An arginine in a loop is the first thing to notice on this target, because it gives a binder a positive charge to answer among many greasy neighbors. The target is a DUF2141 domain-containing protein from Bacteroidota, and the binder is a 91-residue minibinder. Everything below is computed: a structure prediction model supplies the poses, and its interface score, not a laboratory assay, decides whether a change counts as better or worse.

Target sequence: MTSIKTTYNKNSKTLLLSFVILFFSFFSYAQESNTYNVTVTINNVKNSNGVVLLGLHNNTTFMKTKALKNVKSKIEDNKIHITFKDVKPGDYAIMAVHDENENNRMDFDSSGMPKESYGMSNNPMSYGPPQYGDAKFTVTDKDLKLNIRF

Starting binder sequence: MEELMKELDELLDEFYKLMKEYKESKDPKEKKEIYEEMKKIYKEAKEVMDKINKEAPDDPGIITTMMMHEAVMQTSLSAMKKEEEEEEANQ

The arginine is Arg105. Around it lie the target's Met106 and Phe108, the strand residues Leu53, Met95, Val97 and Tyr118, and a lysine-bearing loop with Met63, Lys64, Thr65 and Lys66. The binder's third helix covers most of this surface, while helices 1 and 2 reach the loops. In each step, substitutions are made on the template, which is the best design so far.

**Step 1: K46E**

What happens when a positive residue near Arg105 becomes negative? The binder's Lys46, on helix 2, makes only slight contact with the target's Arg105, and K46E reverses its charge.

Predicted binding is essentially unchanged, so the template stays as it is. Glu46 makes the same slight contact and forms no salt bridge. Opposite charges probably count for little here without a closer approach.

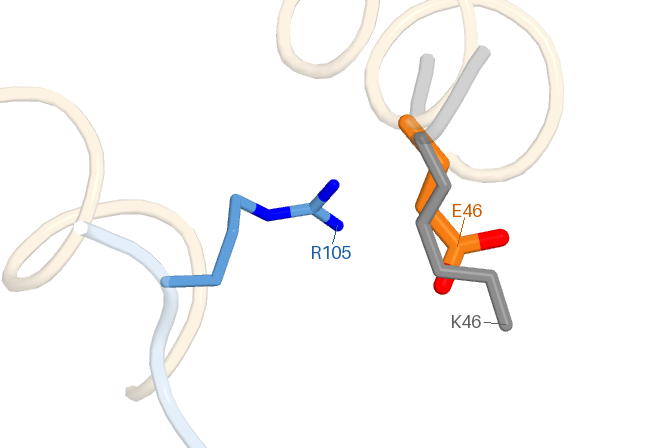
Close-up of K46E, with the old side chain gray, the new one orange and the target's Arg105 blue. Each close-up shows one of several predicted models, with close polar atoms joined by dashes; the text counts only contacts that most of the models share.

**Step 2: I62A + T65Y + Q74H**

Can helix 3 trade bulk at one position for an aromatic ring at another? In the template, Ile62 and Thr65 both pack against the target's Thr65, and Gln74 lies against Phe108. The substitutions are I62A, T65Y and Q74H.

As a set, they leave predicted binding about where it was, and the template is kept. Ala62 retains only a faint contact with Lys66. Tyr65 reaches Met63, Lys64 and Thr65, and its side chain hydrogen-bonds to the backbone of Lys64. His74 touches Phe108 and Gly112. Contact lost at Ala62 may offset contact gained at Tyr65, but the set cannot be separated.

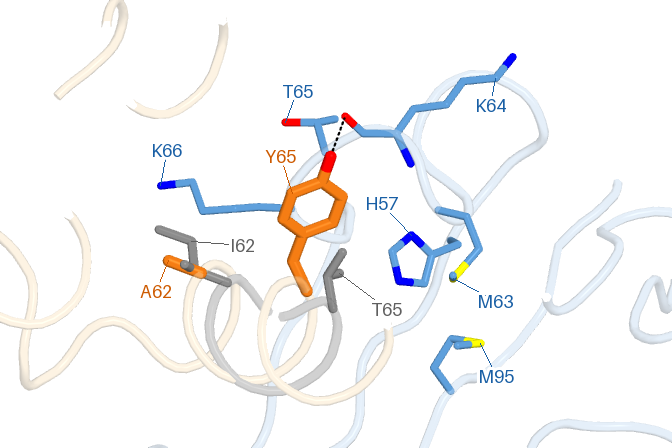
Close-up of T65Y and I62A beside the target's Met63, Lys64, Thr65 and Lys66.

**Step 3: N53T**

Does the binder need its asparagine on helix 2? The side chain of Asn53 hydrogen-bonds to the backbone of the target's Asn104. N53T puts a smaller polar side chain there.

Predicted binding is unchanged, and the template stays. Thr53 loses the hydrogen bond and hardly meets Asn104. Elsewhere, the binder's Asp9 gains a salt bridge with Lys64, and its Met68 now contacts Met63. These gains may compensate for the lost bond.

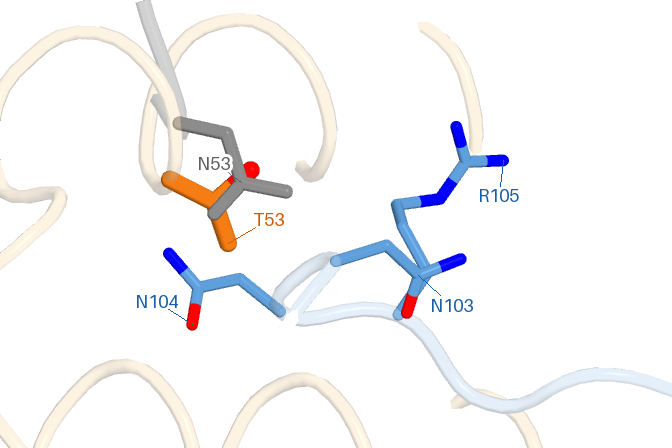
Close-up of N53T near the target's Asn103, Asn104 and Arg105.

**Step 4: M5L + E70K + A71G**

What if the residue facing Arg105 changes its charge? The binder's Glu70 forms a salt bridge with Arg105, hydrogen-bonds to the backbone of Met106 and packs against both residues. Its neighbor Ala71 sits against Met106 and Tyr118, and Met5, on helix 1, touches Thr65. The step combines M5L, E70K and A71G.

Predicted binding is plainly reduced, and the substitutions are dropped. Leu5 keeps its contact with Thr65. Lys70 lies against Met106 and Phe108 without the salt bridge or hydrogen bond, and Gly71 makes only faint contacts. The salt bridge between the binder's Asp50 and Arg105 also disappears. Placing a positive charge near Arg105 is a likely part of the cost, though the three changes are not tested apart.

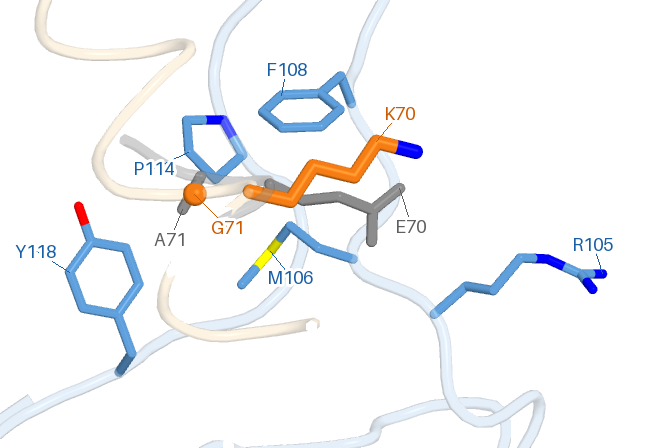
Close-up of E70K and A71G with the target's Arg105, Met106, Phe108 and Tyr118.

**Step 5: N53T + E70Y + A71P**

Could an aromatic ring serve where Glu70 sits? Glu70 still holds Arg105 and the backbone of Met106, Ala71 packs on Met106 and Tyr118, and Asn53 bonds to the backbone of Asn104. Now N53T, E70Y and A71P are made together.

The combination is predicted to bind less well, and the template is retained. The model does not settle on a trustworthy placement for the altered binder, so no new contacts can be read. Proline within a helix tends to disturb it, which may contribute, but Tyr70 could also be at fault. Step 3 finds N53T tolerated by itself.

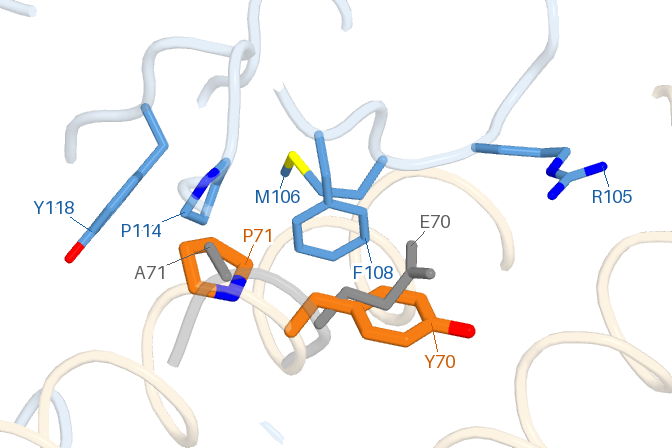
Close-up of A71P and E70Y near the target's Arg105, Met106, Phe108 and Tyr118.

**Step 6: S78A**

Does a hydroxyl group matter toward the end of helix 3? The binder's Ser78 lightly touches Gly112, and S78A removes its polar group.

Predicted binding holds steady, so nothing is carried forward. Ala78 makes faint contact with Gly112 and Met113. With so little contact before or after, the hydroxyl probably has little to contribute.

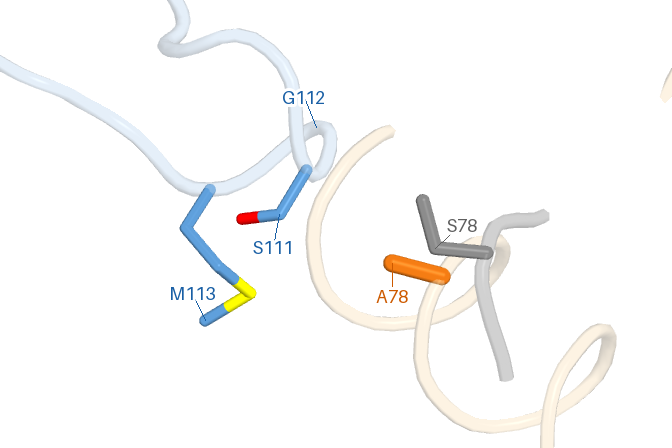
Close-up of S78A beside the target's Ser111, Gly112 and Met113.

**Step 7: K46T**

If Lys46 loses its charge altogether, does Arg105 respond? The lysine still makes only slight contact with it, and K46T substitutes a shorter, neutral side chain.

Again predicted binding is unchanged, and Lys46 remains in the template. Thr46 has the same marginal contact. Together with K46E, this suggests that charge at position 46 has little influence.

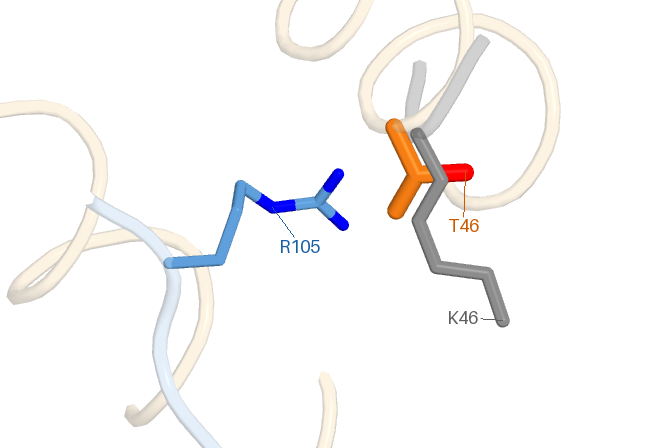
Close-up of K46T near the target's Arg105.

**Step 8: M68I**

Is a branched greasy side chain a fair exchange for a flexible one? The binder's Met68, in the middle of helix 3, packs against the target's Met95 and Tyr118. M68I keeps the position hydrophobic.

Predicted binding is improved, and Ile68 enters the template. It keeps both contacts, while the binder's His69 now reaches Pro130 and Ala71 reaches Pro114. A hydrophobic residue plainly suits these greasy neighbors, but the contacts do not show why isoleucine does better than methionine.

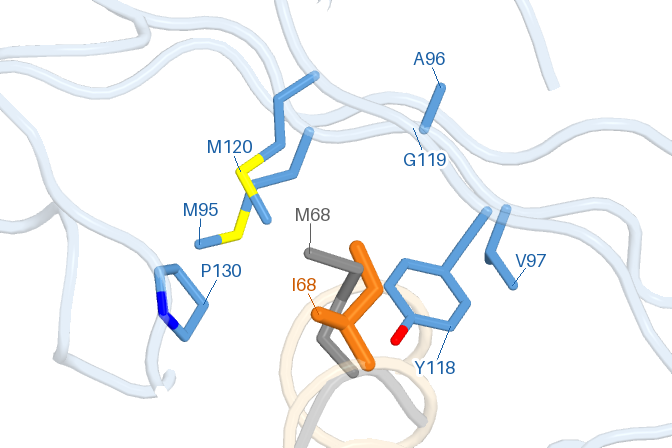
Close-up of M68I with the target's Met95, Val97, Tyr118 and Pro130.

**Step 9: T65M**

What does a longer, greasy side chain do beside the lysine-bearing loop? The binder's Thr65 packs on the target's Thr65 and hydrogen-bonds to its backbone. T65M gives up that polar group for reach.

Predicted binding comes out unchanged, and Thr65 stays in the template. Met65 contacts Met63 and Thr65. The binder's Asp9 and Asp58 gain salt bridges with Lys64 and Lys72, but Asp9 loses its hydrogen bonds to Thr65. Greasy contact probably makes up for the lost polar bond at position 65.

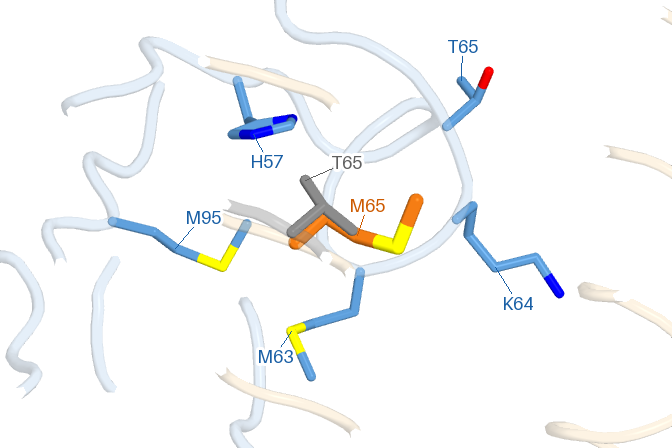
Close-up of T65M near the target's Met63, Lys64, Thr65 and Met95.

**Step 10: L8T + M67S + S78H**

How much rests on the methionine facing the Arg105 loop? The binder's Met67 spans Val97, Asp99, Asn104, Arg105 and Met106. Leu8, on helix 1, grazes Thr65, and Ser78 grazes Gly112. The substitutions are L8T, M67S and S78H.

Predicted binding is greatly reduced, and the template stands. Ser67 keeps only Met106 from that broad set. Thr8 does pack on Thr65, and His78 meets Met113, but contacts from Met5 and Pro60 are lost, as is a hydrogen bond from Asp59 to Asn70. Serine is probably too small and polar to cover what Met67 covers, though the other two changes share the result.

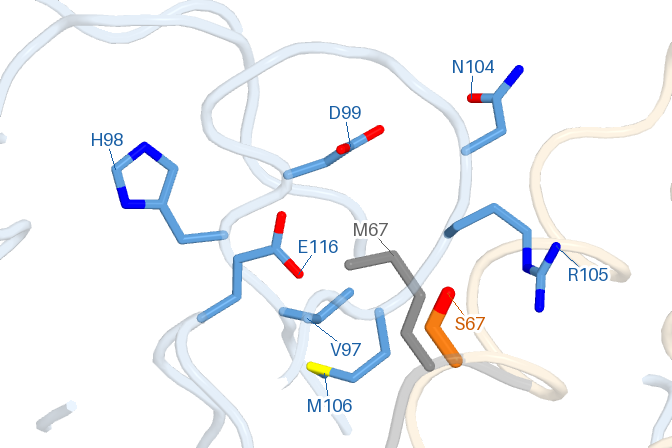
Close-up of M67S with the target's Val97, Asp99, Asn104, Arg105 and Met106.

**Step 11: I63K + T64N + S78E**

Will the strand surface accept more polar neighbors? The binder's Ile63 packs on Leu53 and Asn104. Thr64 hydrogen-bonds to the backbone of Leu53 and lies against Leu53, Met95, Ala96 and Val97. Ser78 remains a light contact. I63K, T64N and S78E are introduced together.

Predicted binding is reduced, and none of the three is kept. Lys63 retains Asn104 but loses Leu53. Asn64 bonds to the backbones of Leu53 and Met95 and packs on Leu53 and Val97, while Glu78 has no lasting contact. A charged lysine is a likely poor match for greasy Leu53, but the step does not isolate it.

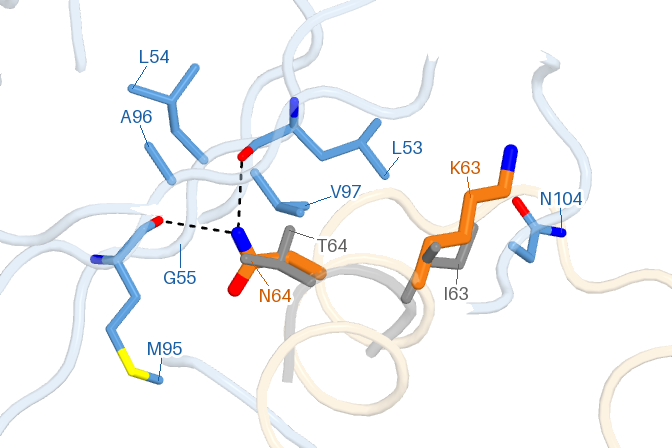
Close-up of T64N and I63K beside the target's Leu53, Met95, Val97 and Asn104.

**Step 12: L8E + D50N + V72L**

Can the binder give up a negative charge at one place and add one at another? Its Asp50 forms a salt bridge with Arg105, Leu8 brushes Thr65, and Val72 packs on Pro130. The set is L8E, D50N and V72L.

There is no real change in predicted binding, and the template is kept. Asn50 replaces the salt bridge with a hydrogen bond to Arg105, Glu8 packs on Thr65, and Leu72 stays against Pro130. Asparagine's polarity may preserve enough of the link to Arg105, although the other changes could mask a loss.

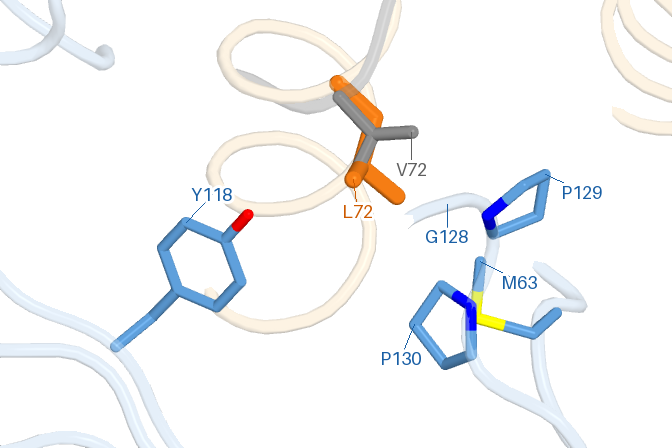
Close-up of V72L near the target's Met63, Tyr118, Pro129 and Pro130.

**Step 13: M67W + E70R + A71Y**

Is bigger better along the middle of helix 3? Met67 still covers its broad patch, Glu70 holds Arg105 and the backbone of Met106, and Ala71 packs on Met106, Pro114 and Tyr118. M67W, E70R and A71Y enlarge all three.

Predicted binding is greatly reduced, and the template remains. Trp67 touches Val97, Met106, Pro114 and Glu116 but loses Asp99, Asn104 and Arg105. Arg70 packs on Met106 and Phe108 without the earlier polar bonds, and Tyr71 meets Pro114, Ser117 and Tyr118. The added bulk probably fits poorly, but the blame cannot be divided.

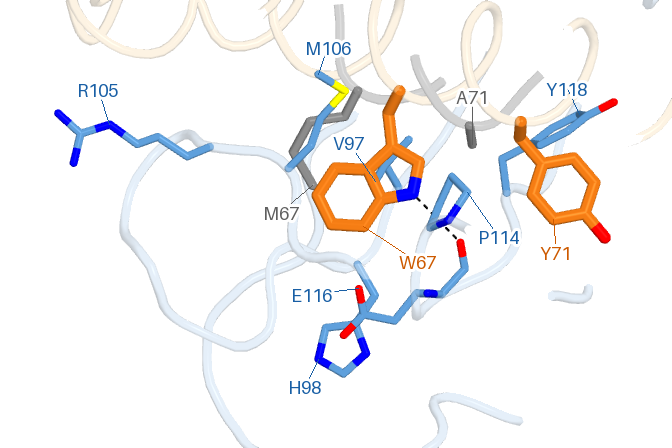
Close-up of M67W and A71Y with the target's Val97, Arg105, Met106, Pro114 and Tyr118.

**Step 14: T64E**

Can a negative side chain work over the strands? The binder's Thr64 hydrogen-bonds to the backbone of Leu53 and packs on Leu53, Met95, Ala96 and Val97. T64E makes it longer and charged.

Predicted binding is improved, and Glu64 joins Ile68 in the template. The new side chain hydrogen-bonds to His57 and to the backbone of Gly55. On helix 2, Met49 gains contact with Arg105, and Asn53 bonds to Asn104 and the backbone of Asn103; some helix 1 contacts with Thr65 and Lys64 fall away. Glutamate's length and polarity probably let it use His57, which Thr64 does not contact.

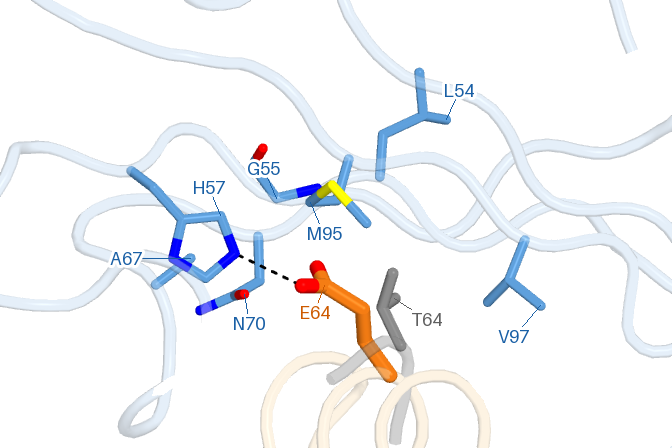
Close-up of T64E near the target's Gly55, His57, Met95 and Val97.

**Step 15: N53R + T65M + H69N**

What if a positive side chain goes near Arg105 while helix 3 changes too? Asn53 holds Asn104 and the backbone of Asn103, Thr65 lightly touches Thr65 and Lys66, and His69 packs on Met63. The substitutions are N53R, T65M and H69N.

Together they give improved predicted binding, and all three enter the template. Arg53 hydrogen-bonds to the backbone of Asn104 and packs on Asn104 and Arg105, despite the like charge nearby. Met65 packs on Thr65, and Asn69 bonds to the backbone of Met63. Asp9 and Asp13 both form salt bridges with Lys64, while Glu70 loses its own with Arg105. The extra pairing with Lys64 may help, but no single substitution can claim the gain.

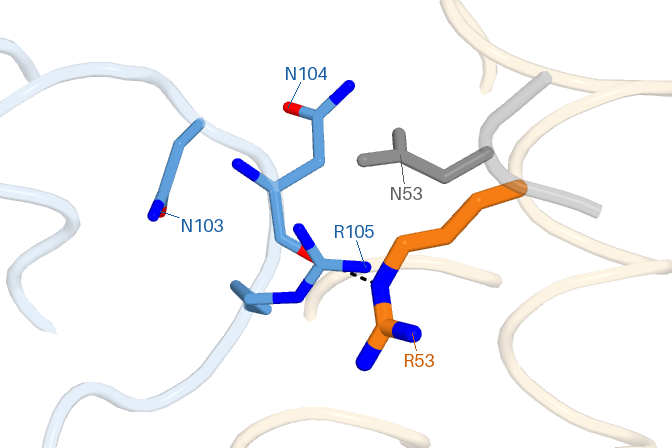
Close-up of N53R beside the target's Asn103, Asn104 and Arg105.

**Step 16: P60S**

Would a small polar residue do more at the start of helix 3? The binder's Pro60 lightly touches Leu53 and Lys72, and P60S offers a hydroxyl.

Predicted binding is unchanged, so Pro60 stays. Ser60 hydrogen-bonds to Asn70 and packs on Lys72. The new bond may merely replace one that water would otherwise provide.

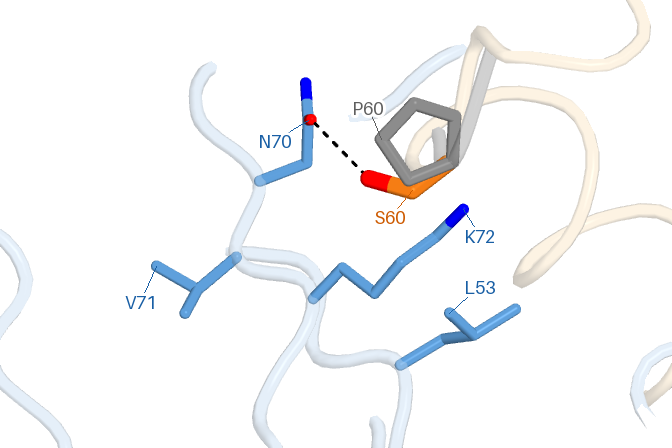
Close-up of P60S near the target's Leu53, Asn70 and Lys72.

**Step 17: T75V**

Does a greasier side chain help beside a proline? Thr75, on helix 3, makes slight contact with the target's Pro114. T75V keeps a similar size but removes the hydroxyl.

Predicted binding stays level, and the template keeps Thr75. Val75 does pack on Pro114, but this small hydrophobic gain is probably too modest to matter.

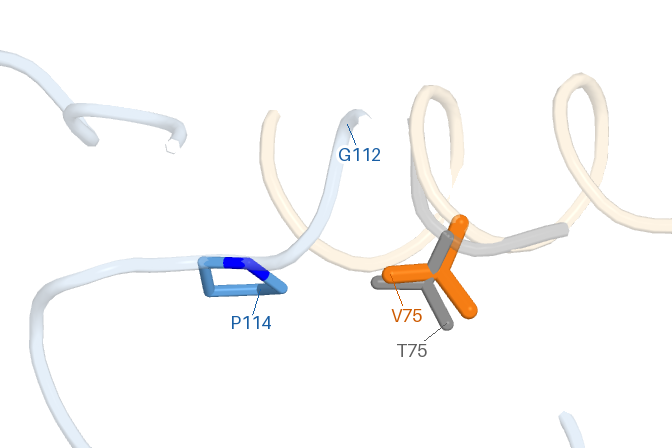
Close-up of T75V beside the target's Gly112 and Pro114.

**What this target wants from a binder**

The best design is the template from step 15. It carries N53R, T64E, T65M, M68I and H69N, and its predicted binding is greatly improved over the start.

Final binder sequence: MEELMKELDELLDEFYKLMKEYKESKDPKEKKEIYEEMKKIYKEAKEVMDKIRKEAPDDPGIIEMMMINEAVMQTSLSAMKKEEEEEEANQ

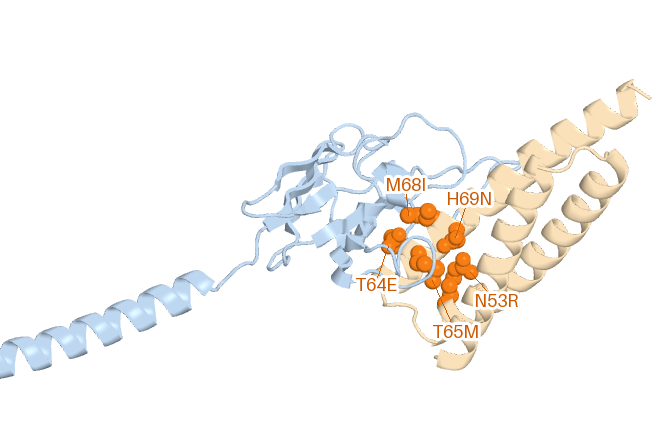
The whole final complex, with the target pale blue, the binder pale orange and the side chains that differ from the start shown as orange spheres.

The predictions favor a third helix that is greasy where it meets the strands and polar at chosen points. Position 68 wants a hydrophobic side chain against Met95 and Tyr118, and isoleucine is favored over methionine. Position 64 favors glutamate, which can reach His57. Position 67 is best left as methionine: serine and tryptophan both appear in sets with greatly reduced predicted binding, though never alone. Ile63 also seems worth keeping against Leu53, with the same reservation about lysine.

Around Arg105, the predictions favor keeping Glu70 and Ala71. Lysine, tyrosine and arginine at position 70 all accompany losses, but position 71 changes each time as well. Glu70's salt bridge is not essential, since the final design lacks it; the hydrogen bond to the backbone of Met106 remains, and Asp50 still pairs with Arg105. Nor is every positive charge nearby excluded, as Arg53 belongs to a successful set.

On helix 1, acidic residues at positions 9 and 13 suit Lys64. Position 65 accepts threonine or methionine, and asparagine at position 69 can hold the backbone of Met63, though its separate value is untested. Positions 46, 60 and 75 offer little in the substitutions tried. The main things to avoid are shrinking or overfilling the Met67 region, and swapping Glu70 and Ala71 together.